A tyrosine on one of the target's helices lies beside a hydrophobic β-strand, and the starting design covers both. The target is a bacterial OmpR/PhoB-type domain-containing protein, and the design is a 93-residue minibinder. All structures and changes in binding here are predictions, not measurements.

Target sequence: MAQRGEYVGKLIVLSLDESEKIIYDKIMKIVGESDICVDKTLLKEQEPMRIGELYIQSEQHKVLKRDQEVRLTNIEFRILYVLALHQGSILSKEQIYNFVWNGEYLRDDSNITSHIRRLRKKIEDDPSRPEYIQTVRGVGYRMNMVKKE

Starting design: QEDDFNIILIIIIVDSEEDKKRFEEFISELRKEPREFKGYPIMIIPIDVNKNKKEALKVVRELMKVVDKVPPTKIIISFEDVSFEEFLKFFSQ

A model of the two together, with the target as the first chain:
């Protein structure tokens, strides 16, 4: 079979609404009953997360504070995002590391601490008295429950 | 209320290790372009011909029988090789 340069393969693309729900269900049944279609992927636009004055758009890797864009490195954003997803819960350095690096471990715990320090300088009004990213001594880090009007 | 069903369904035929790598890159690039889809969810279904060619062909034939019942105005791309840039053109303004 011939391939066209950078193509993945042949595509069938459908735009289905309520009128075609039965057709969609039949397609998903055919796919679900076969072992050759197990790697399906769902992409959807997620609502931005709002925490206090932060506005976090995961799909755009974009953070606004008071309507001003805050420029973060990829690592800083991923740390912010995982803490925001688990707002109120304490995440250990290991948990943050596993999420951010997806199991490709760099064995430098100071790496997380250094990234959090730089992240705080960018999103906290006073990094020495953080309002968003709290250290829970001996346990890890937490995105605080921040309320703003 | 947003309880209406709306989805972009993409079925991709993958028949080599190179296609598999291009598929993974395709997904990665799609994650970076959410505005191109007008907010609709996108379901992407790869059919891996290399895993089992006979089963893959059977699945494709069954799928085409169902797709034949889709109104033509709802079919954006019908079994064509396209580049990623050409794919984006179907969803651009």
């Amino acid at each position: 079979m011939a391939q066209r340069g950078e193509y993945v393969g042949k595509l069938i693309v459908l735009s289905l609404d309520e009128s075609e729900k039965i057709i969609y269900d039949k397609i998903m049944k055919i796919v679900g009953e076969s072992d050759i279609c197990v790697d399906k992927t769902l992409l959807k636009e997620q609502e931005p997360m709002r925490i206090g004055e932060l506005y976090i758009q995961s799909e755009q890797h974009k953070v606004l504070k008071r309507d001003q864009e805050v420029r973060l490195t990829n690592i800083e954003f991923r740390i912010l995002y995982v803490l925001a997803l688990h707002q109120g819960s304490i995440l250990s350095k290991e948990q943050i590391y596993n999420f951010v690096w997806n199991g490709e471990y760099l064995r430098d715990d100071s790496n997380i601490t250094s990234h959090i320090r730089r992240l705080r300088k960018k999103i906290e009004d006073d990094p020495s008295r953080p309002e968003y990213i709290q250290t829970v001594r001996g346990v890890g880090y937490r995105m605080n429950m921040v309320k703003k009007e | 209320q947003e309880d209406d069903f709306n989805i972009i369904l993409i079925i991709i035929i993958v028949d080599s290790e190179e296609d598999k790598k291009r598929f993974e890159e395709f997904i990665s690039e799609l994650r970076k372009e959410p505005r191109e889809f007008k907010g609709y969810p996108i379901m992407i279904i790869p059919i891996d011909v290399n895993k089992n060619k006979k089963e893959a062909l059977k699945v494709v034939r069954e799928l085409m029988k169902v797709v034949d019942k889709v109104p033509p105005t709802k079919i954006i791309i019908s079994f064509e090789d396209v580049s990623f840039e050409e794919f984006l053109k179907f969803f651009s303004q």

The binder's first and third strands hydrogen-bond to the target strand running from K10 to L16, while its second strand follows target I36 to L43. Binder F5, I7 and L9 gather around that tyrosine, Y24, and the binder's second helix lies against target I23, I27 and I30. Substitutions always refer to the binder, and each trial is made from, and compared with, the best design so far.

## Trial 1: positions 6 and 57

N6I/L57D lowers predicted affinity. In the loop before the first strand, isoleucine rests against target D17, which asparagine only grazed, but neighbouring F5 loses target L16. Position 57 has no lasting target contact either way, so any cost of aspartate there is probably indirect.

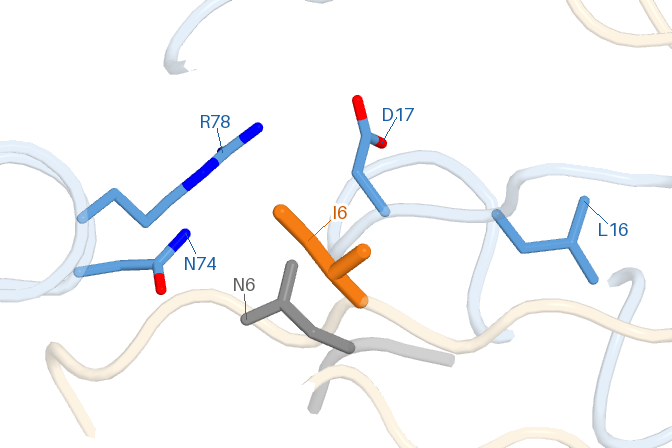
N6I near target L16 and D17, with the old side chain gray, the new one orange and target residues blue. Throughout, dashed lines are the polar contacts of just the one model drawn; the text counts only contacts that most of the models share.

## Trial 2: positions 9 and 75

L9W/I75W scores far below the starting design, and the complex cannot be modelled reliably. Both original strand residues touch target L14, and L9 also reaches target Y24 and I27. Two tryptophans may be too bulky for this shared space.

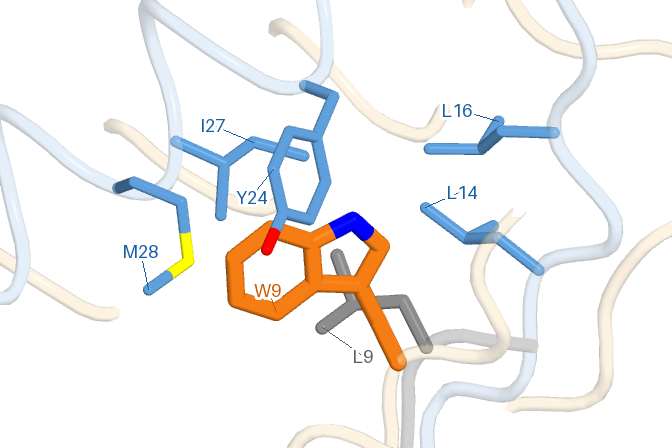
L9W, placed in the earlier pose, among target L14, Y24 and I27.

## Trial 3: positions 9, 22 and 55

With L9E/R22Y/E55K, the modelled interface deteriorates sharply. The binder shifts, and glutamate keeps the backbone hydrogen bond to target L14 but loses the side-chain packing there. On the helices, Y22 gives up target Y7, and K55 exchanges target S34 and I36 for a salt bridge with D35. A charge among hydrophobic side chains at position 9 is a plausible cause.

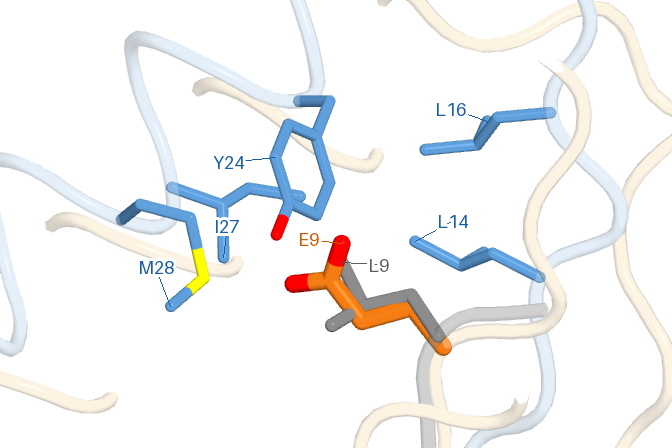
L9E beside target L14, Y24 and I27.

## Trial 4: positions 39 and 87

G39D/F87V leaves predicted affinity about the same. Loop residue G39 only brushed target E45, and aspartate finds no partner. On the third helix, valine keeps just a faint contact with target L11, but phenylalanine offered little more.

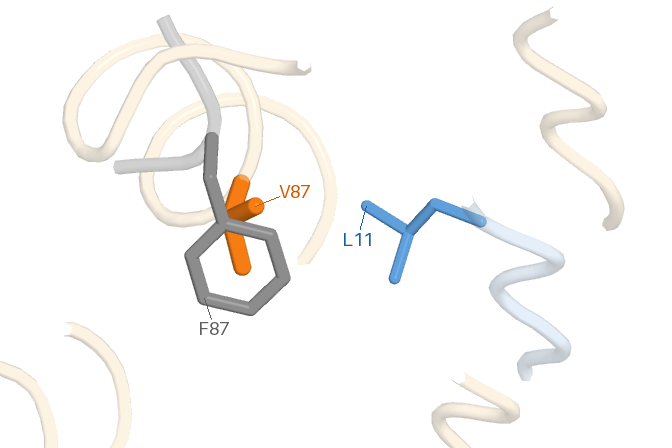
F87V near target L11.

## Trial 5: positions 6, 9 and 45

N6P/L9K/I45V is a much poorer predicted binder, with no dependable binding arrangement. Lysine would bring a charge into the hydrophobic patch by target Y24. Proline also restricts the loop backbone, and valine shortens a second-strand side chain that met target M28, V31 and K40, so the cause may be shared.

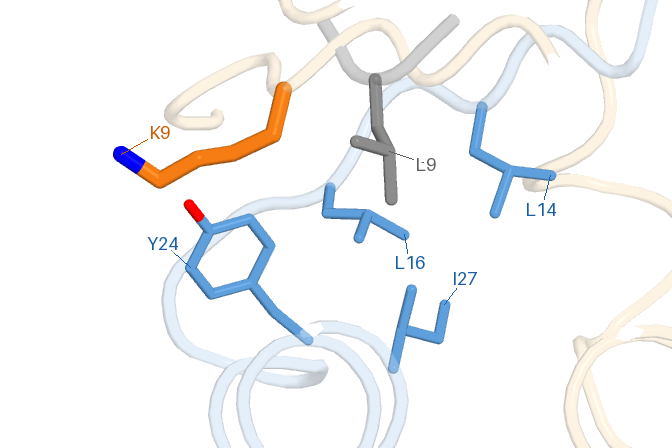
L9K, placed in the earlier pose, by target L14, Y24 and I27.

## Trial 6: positions 48, 80 and 87

Predicted affinity is far lower with D48L/E80R/F87Y. Positions 48 and 80 keep their backbone bonds to target I36 and L11 respectively, and Y87 settles against target L11. Contacts elsewhere are both gained and lost, and they do not explain so large a drop.

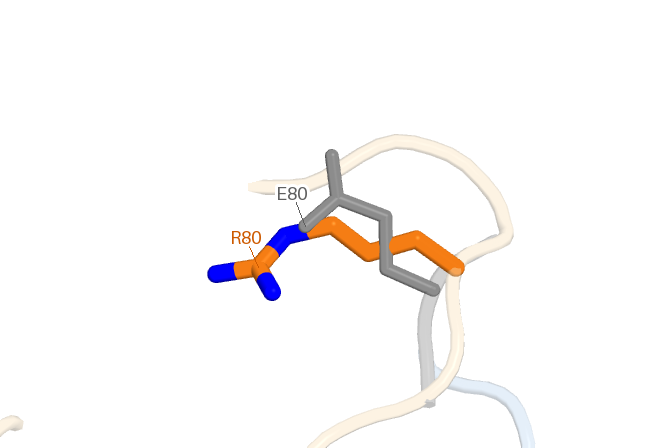
E80R, with no target residue close enough to be drawn.

## Trial 7: positions 4, 11 and 12

D4E/I11A/I12V scores far below the starting design and yields no trustworthy model. D4 was peripheral, but on the first strand I11 hydrogen-bonded to target I12, and binder I12 touched target V8 and L11. Alanine favors β-structure less than isoleucine does, so trimming both may weaken the strand and its packing.

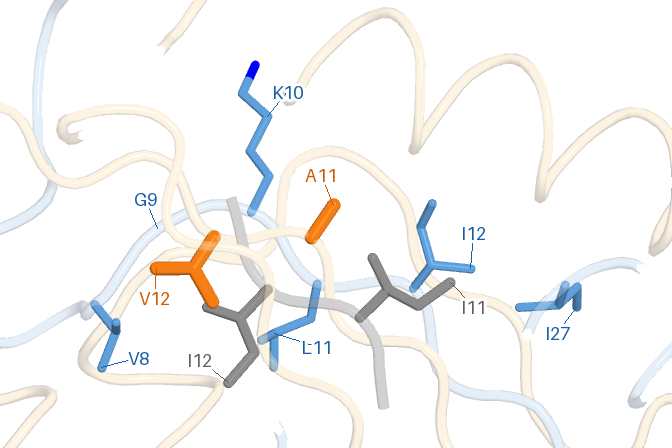
I11A/I12V, placed in the earlier pose, opposite target V8, L11 and I12.

## Trial 8: positions 31 and 42

The modelled interface deteriorates with R31H/I42V. Arginine on the first helix lay against target L43, which the shorter histidine hardly reaches. On the second strand, V42 loses the backbone bond to that same leucine, suggesting that this end of the interface loosens.

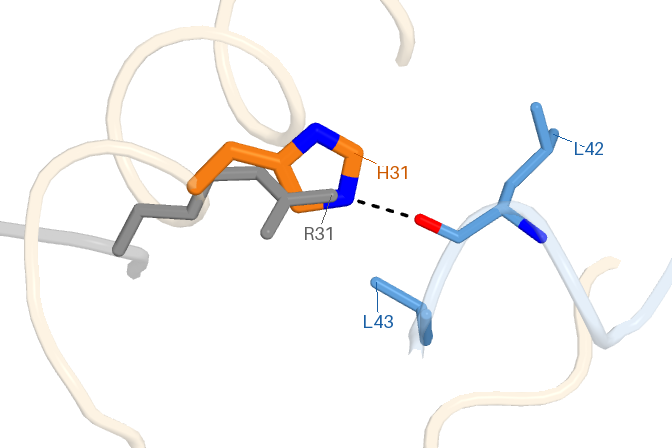
R31H beside target L42 and L43.

## Trial 9: positions 39 and 63

G39E/L63S scores level with the starting design. E39 makes no persistent contact, and serine on the second helix largely surrenders leucine's packing against target I27 and I30. New contacts along the first strand, including L9 with target L16, may compensate.

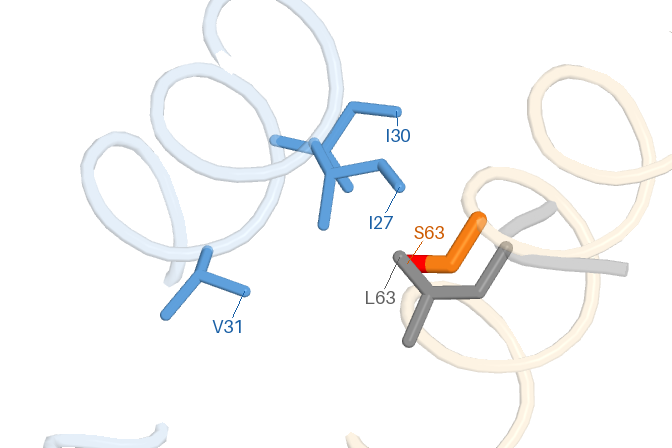
L63S facing target I27, I30 and V31.

## Trial 10: positions 45 and 75

I45F/I75L makes a far poorer predicted binder. F45 still meets target M28, V31 and K40, and L75 still meets target L14, but binder L9 loses its packing against that leucine. The contacts say little about the size of the loss, though both strand positions give up β-branching, which may matter.

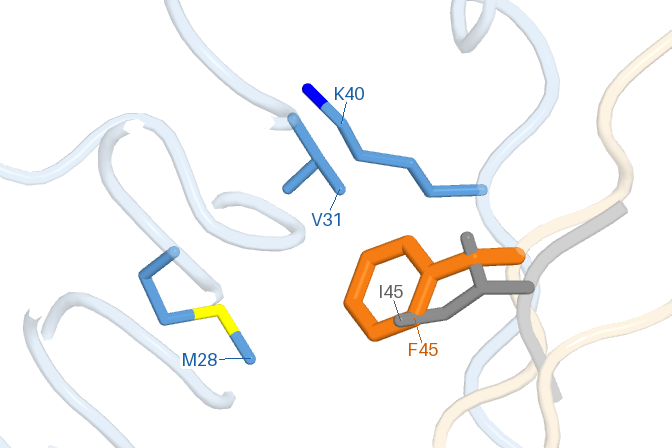
I45F against target M28, V31 and K40.

## Trial 11: positions 62, 74 and 83

E62K/K74F/S83A reduces predicted affinity. K62 stays against target I30, and A83 loses only marginal contacts. Just before the third strand, phenylalanine removes lysine's salt bridges to target D17 and E20. The binder moves, and the backbone partner of position 74 changes from target S15 to V13, suggesting a slipped strand.

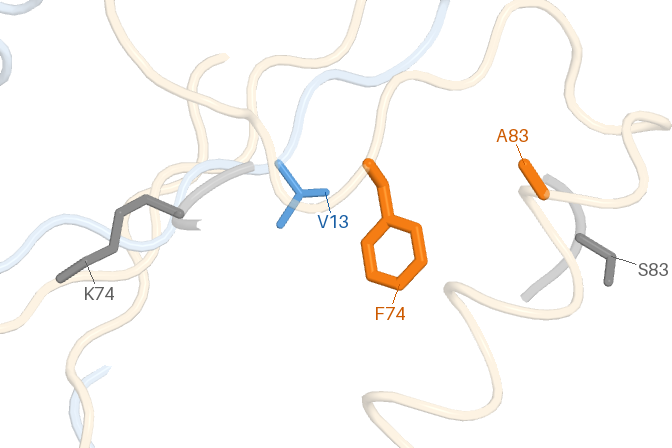
K74F/S83A, with target V13.

## Trial 12: positions 6, 44 and 74

N6M/I44T/K74I falls far below the starting design, and its placement on the target is uncertain. Position 6 had little contact to lose, but threonine puts a polar group where I44 met target L43, and isoleucine cannot form lysine's salt bridges. Their effects cannot be separated.

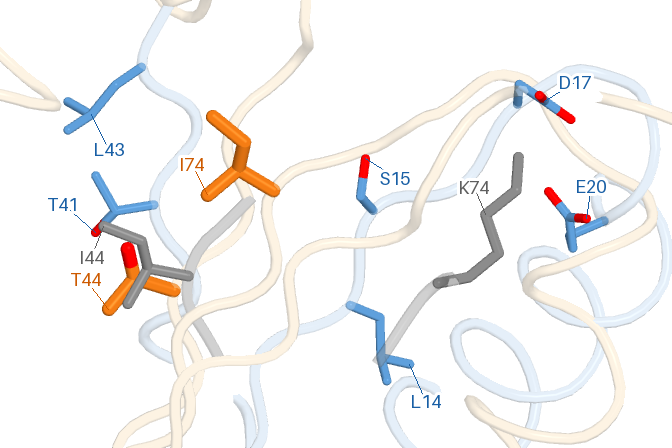
I44T/K74I, placed in the earlier pose, near target D17, E20, T41 and L43.

## Trial 13: positions 8 and 74

Predicted affinity is essentially unchanged by I8F/K74P. F8 keeps the first strand's contact with target S15. Proline loses the salt bridges and the backbone bond to target S15, and touches target L14 as the binder shifts. The lysine therefore seems dispensable in at least this arrangement.

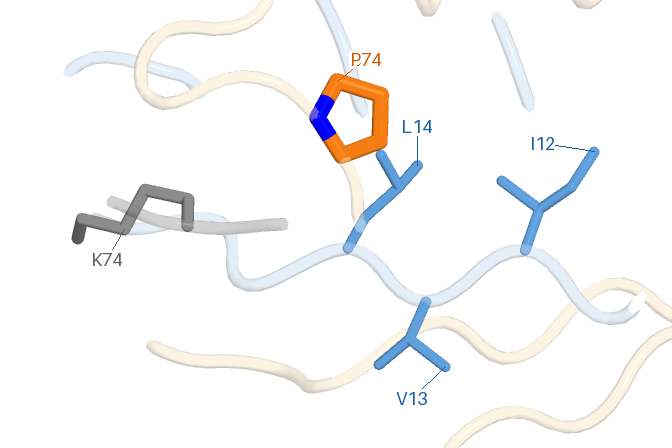
K74P near target I12, V13 and L14.

## Trial 14: positions 5, 47 and 86

F5L/I47D/E86L scores far lower, without a credible model of the complex. F5 spanned target L16, D17, E18, K21 and Y24, a surface leucine may cover less well. Aspartate puts a charge where second-strand I47 met target I36, another possible cost. E86 had no regular partner.

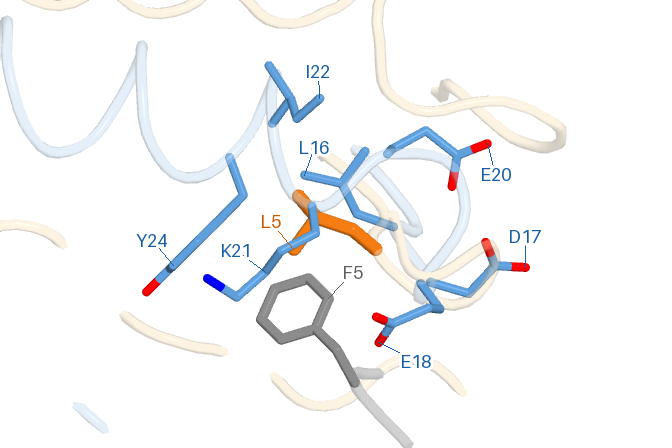
F5L, placed in the earlier pose, among target L16, E18, K21 and Y24.

## Trial 15: positions 4, 46 and 78

D4K/P46R/S78T raises predicted affinity and becomes the best design so far. Proline on the second strand only rested against target D39, whereas arginine adds a backbone hydrogen bond and a salt bridge to it. Unlike proline, it has both an amide hydrogen and a positive charge to offer. K4 and T78 make only light contacts, so P46R is the likeliest contributor, although it is not tested alone.

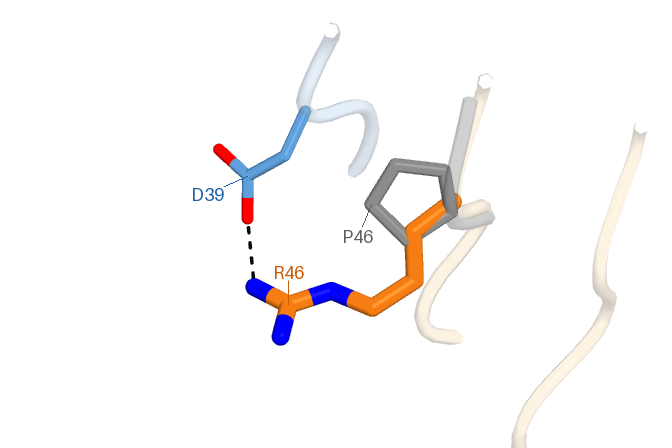
P46R beside target D39.

## Trial 16: positions 51, 56 and 77

K51S/A56Q/I77M scores about the same as the trial 15 design and is not kept. Loop residue 51 loses target C37, while helix residue 56 moves from C37 to target I36. On the third strand, methionine preserves both packing and backbone bonding with target V13.

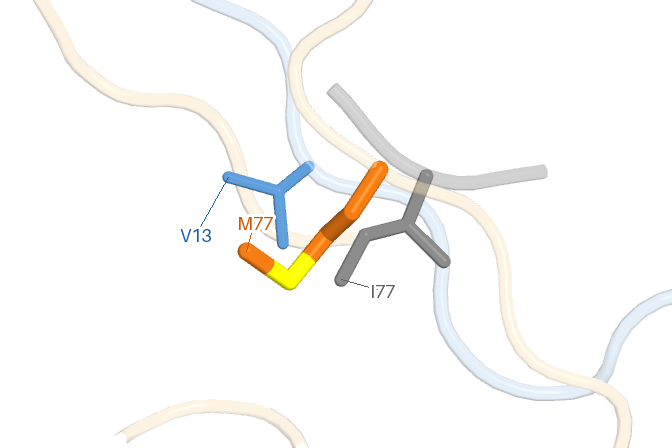
I77M against target V13.

## Trial 17: positions 70 and 74

V70A/K74A is a poorer predicted binder than the trial 15 design. In the loop after the second helix, A70 loses target L14 and only skims I23. A74 keeps the backbone bond to target S15 but has no salt bridges. Given the tolerance of proline at 74, the lost valine packing may matter as much as the charge.

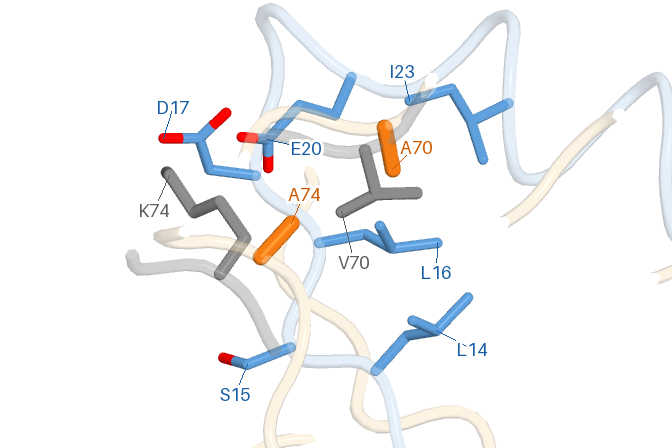
V70A/K74A near target L14, D17, E20 and I23.

## Trial 18: positions 62 and 75

The modelled interface improves with E62N/I75V, and both substitutions are kept. N62 still touches target I30, and V75 still touches target L14, while binder I27 and F37 gain contacts with target L43. A smaller β-branched residue at 75 may let the strands settle, but the contacts single out neither substitution.

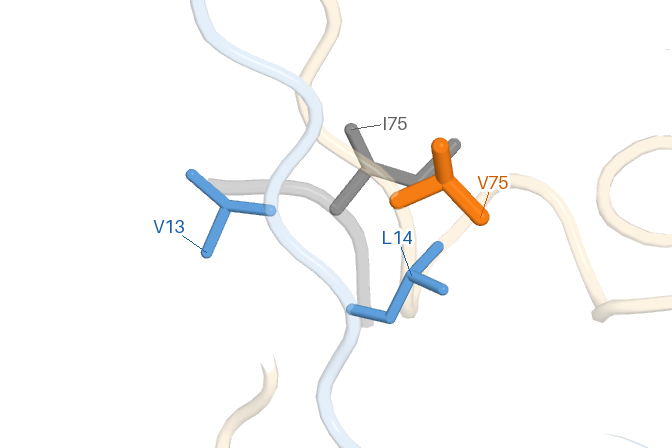
I75V beside target V13 and L14.

## What the target wants

The best design overall carries D4K/P46R/E62N/I75V/S78T. Its predicted affinity is far higher than the starting design's, and its interface is modelled with confidence.

Final design: QEDKFNIILIIIIVDSEEDKKRFEEFISELRKEPREFKGYPIMIIRIDVNKNKKEALKVVRNLMKVVDKVPPTKVIITFEDVSFEEFLKFFSQ

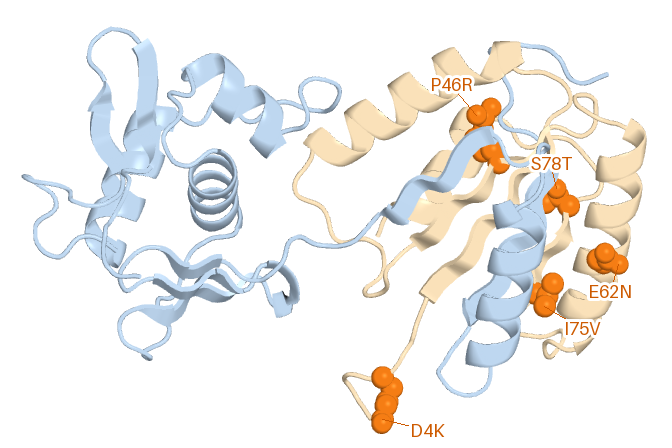
The final complex, with the target pale blue, the binder pale orange and the substituted side chains as orange spheres.

The predictions favor backbone pairing along both target segments, backed by closely fitting hydrophobic side chains, though every trial combines substitutions and single-position preferences remain inferences. Around target L14, Y24 and I27, they favor phenylalanine at binder position 5, leucine at 9 and valine at 70, with β-branched residues at 11, 12 and 75. Along the other segment, they favor isoleucines at 42, 44, 45 and 47, with arginine at 31 reaching target L43.

Position 46 appears to suit a residue that can donate a backbone hydrogen bond. R46 keeps its backbone pairing with target D39 in the final model, although the salt bridge does not persist. Lysine at 74 complements target D17 and E20 without being essential, and positions 39, 51, 56, 63 and 77 show some tolerance.

The predictions argue against charge or great bulk at position 9, larger rings at 45 or 75, and polar replacements for the second strand's isoleucines.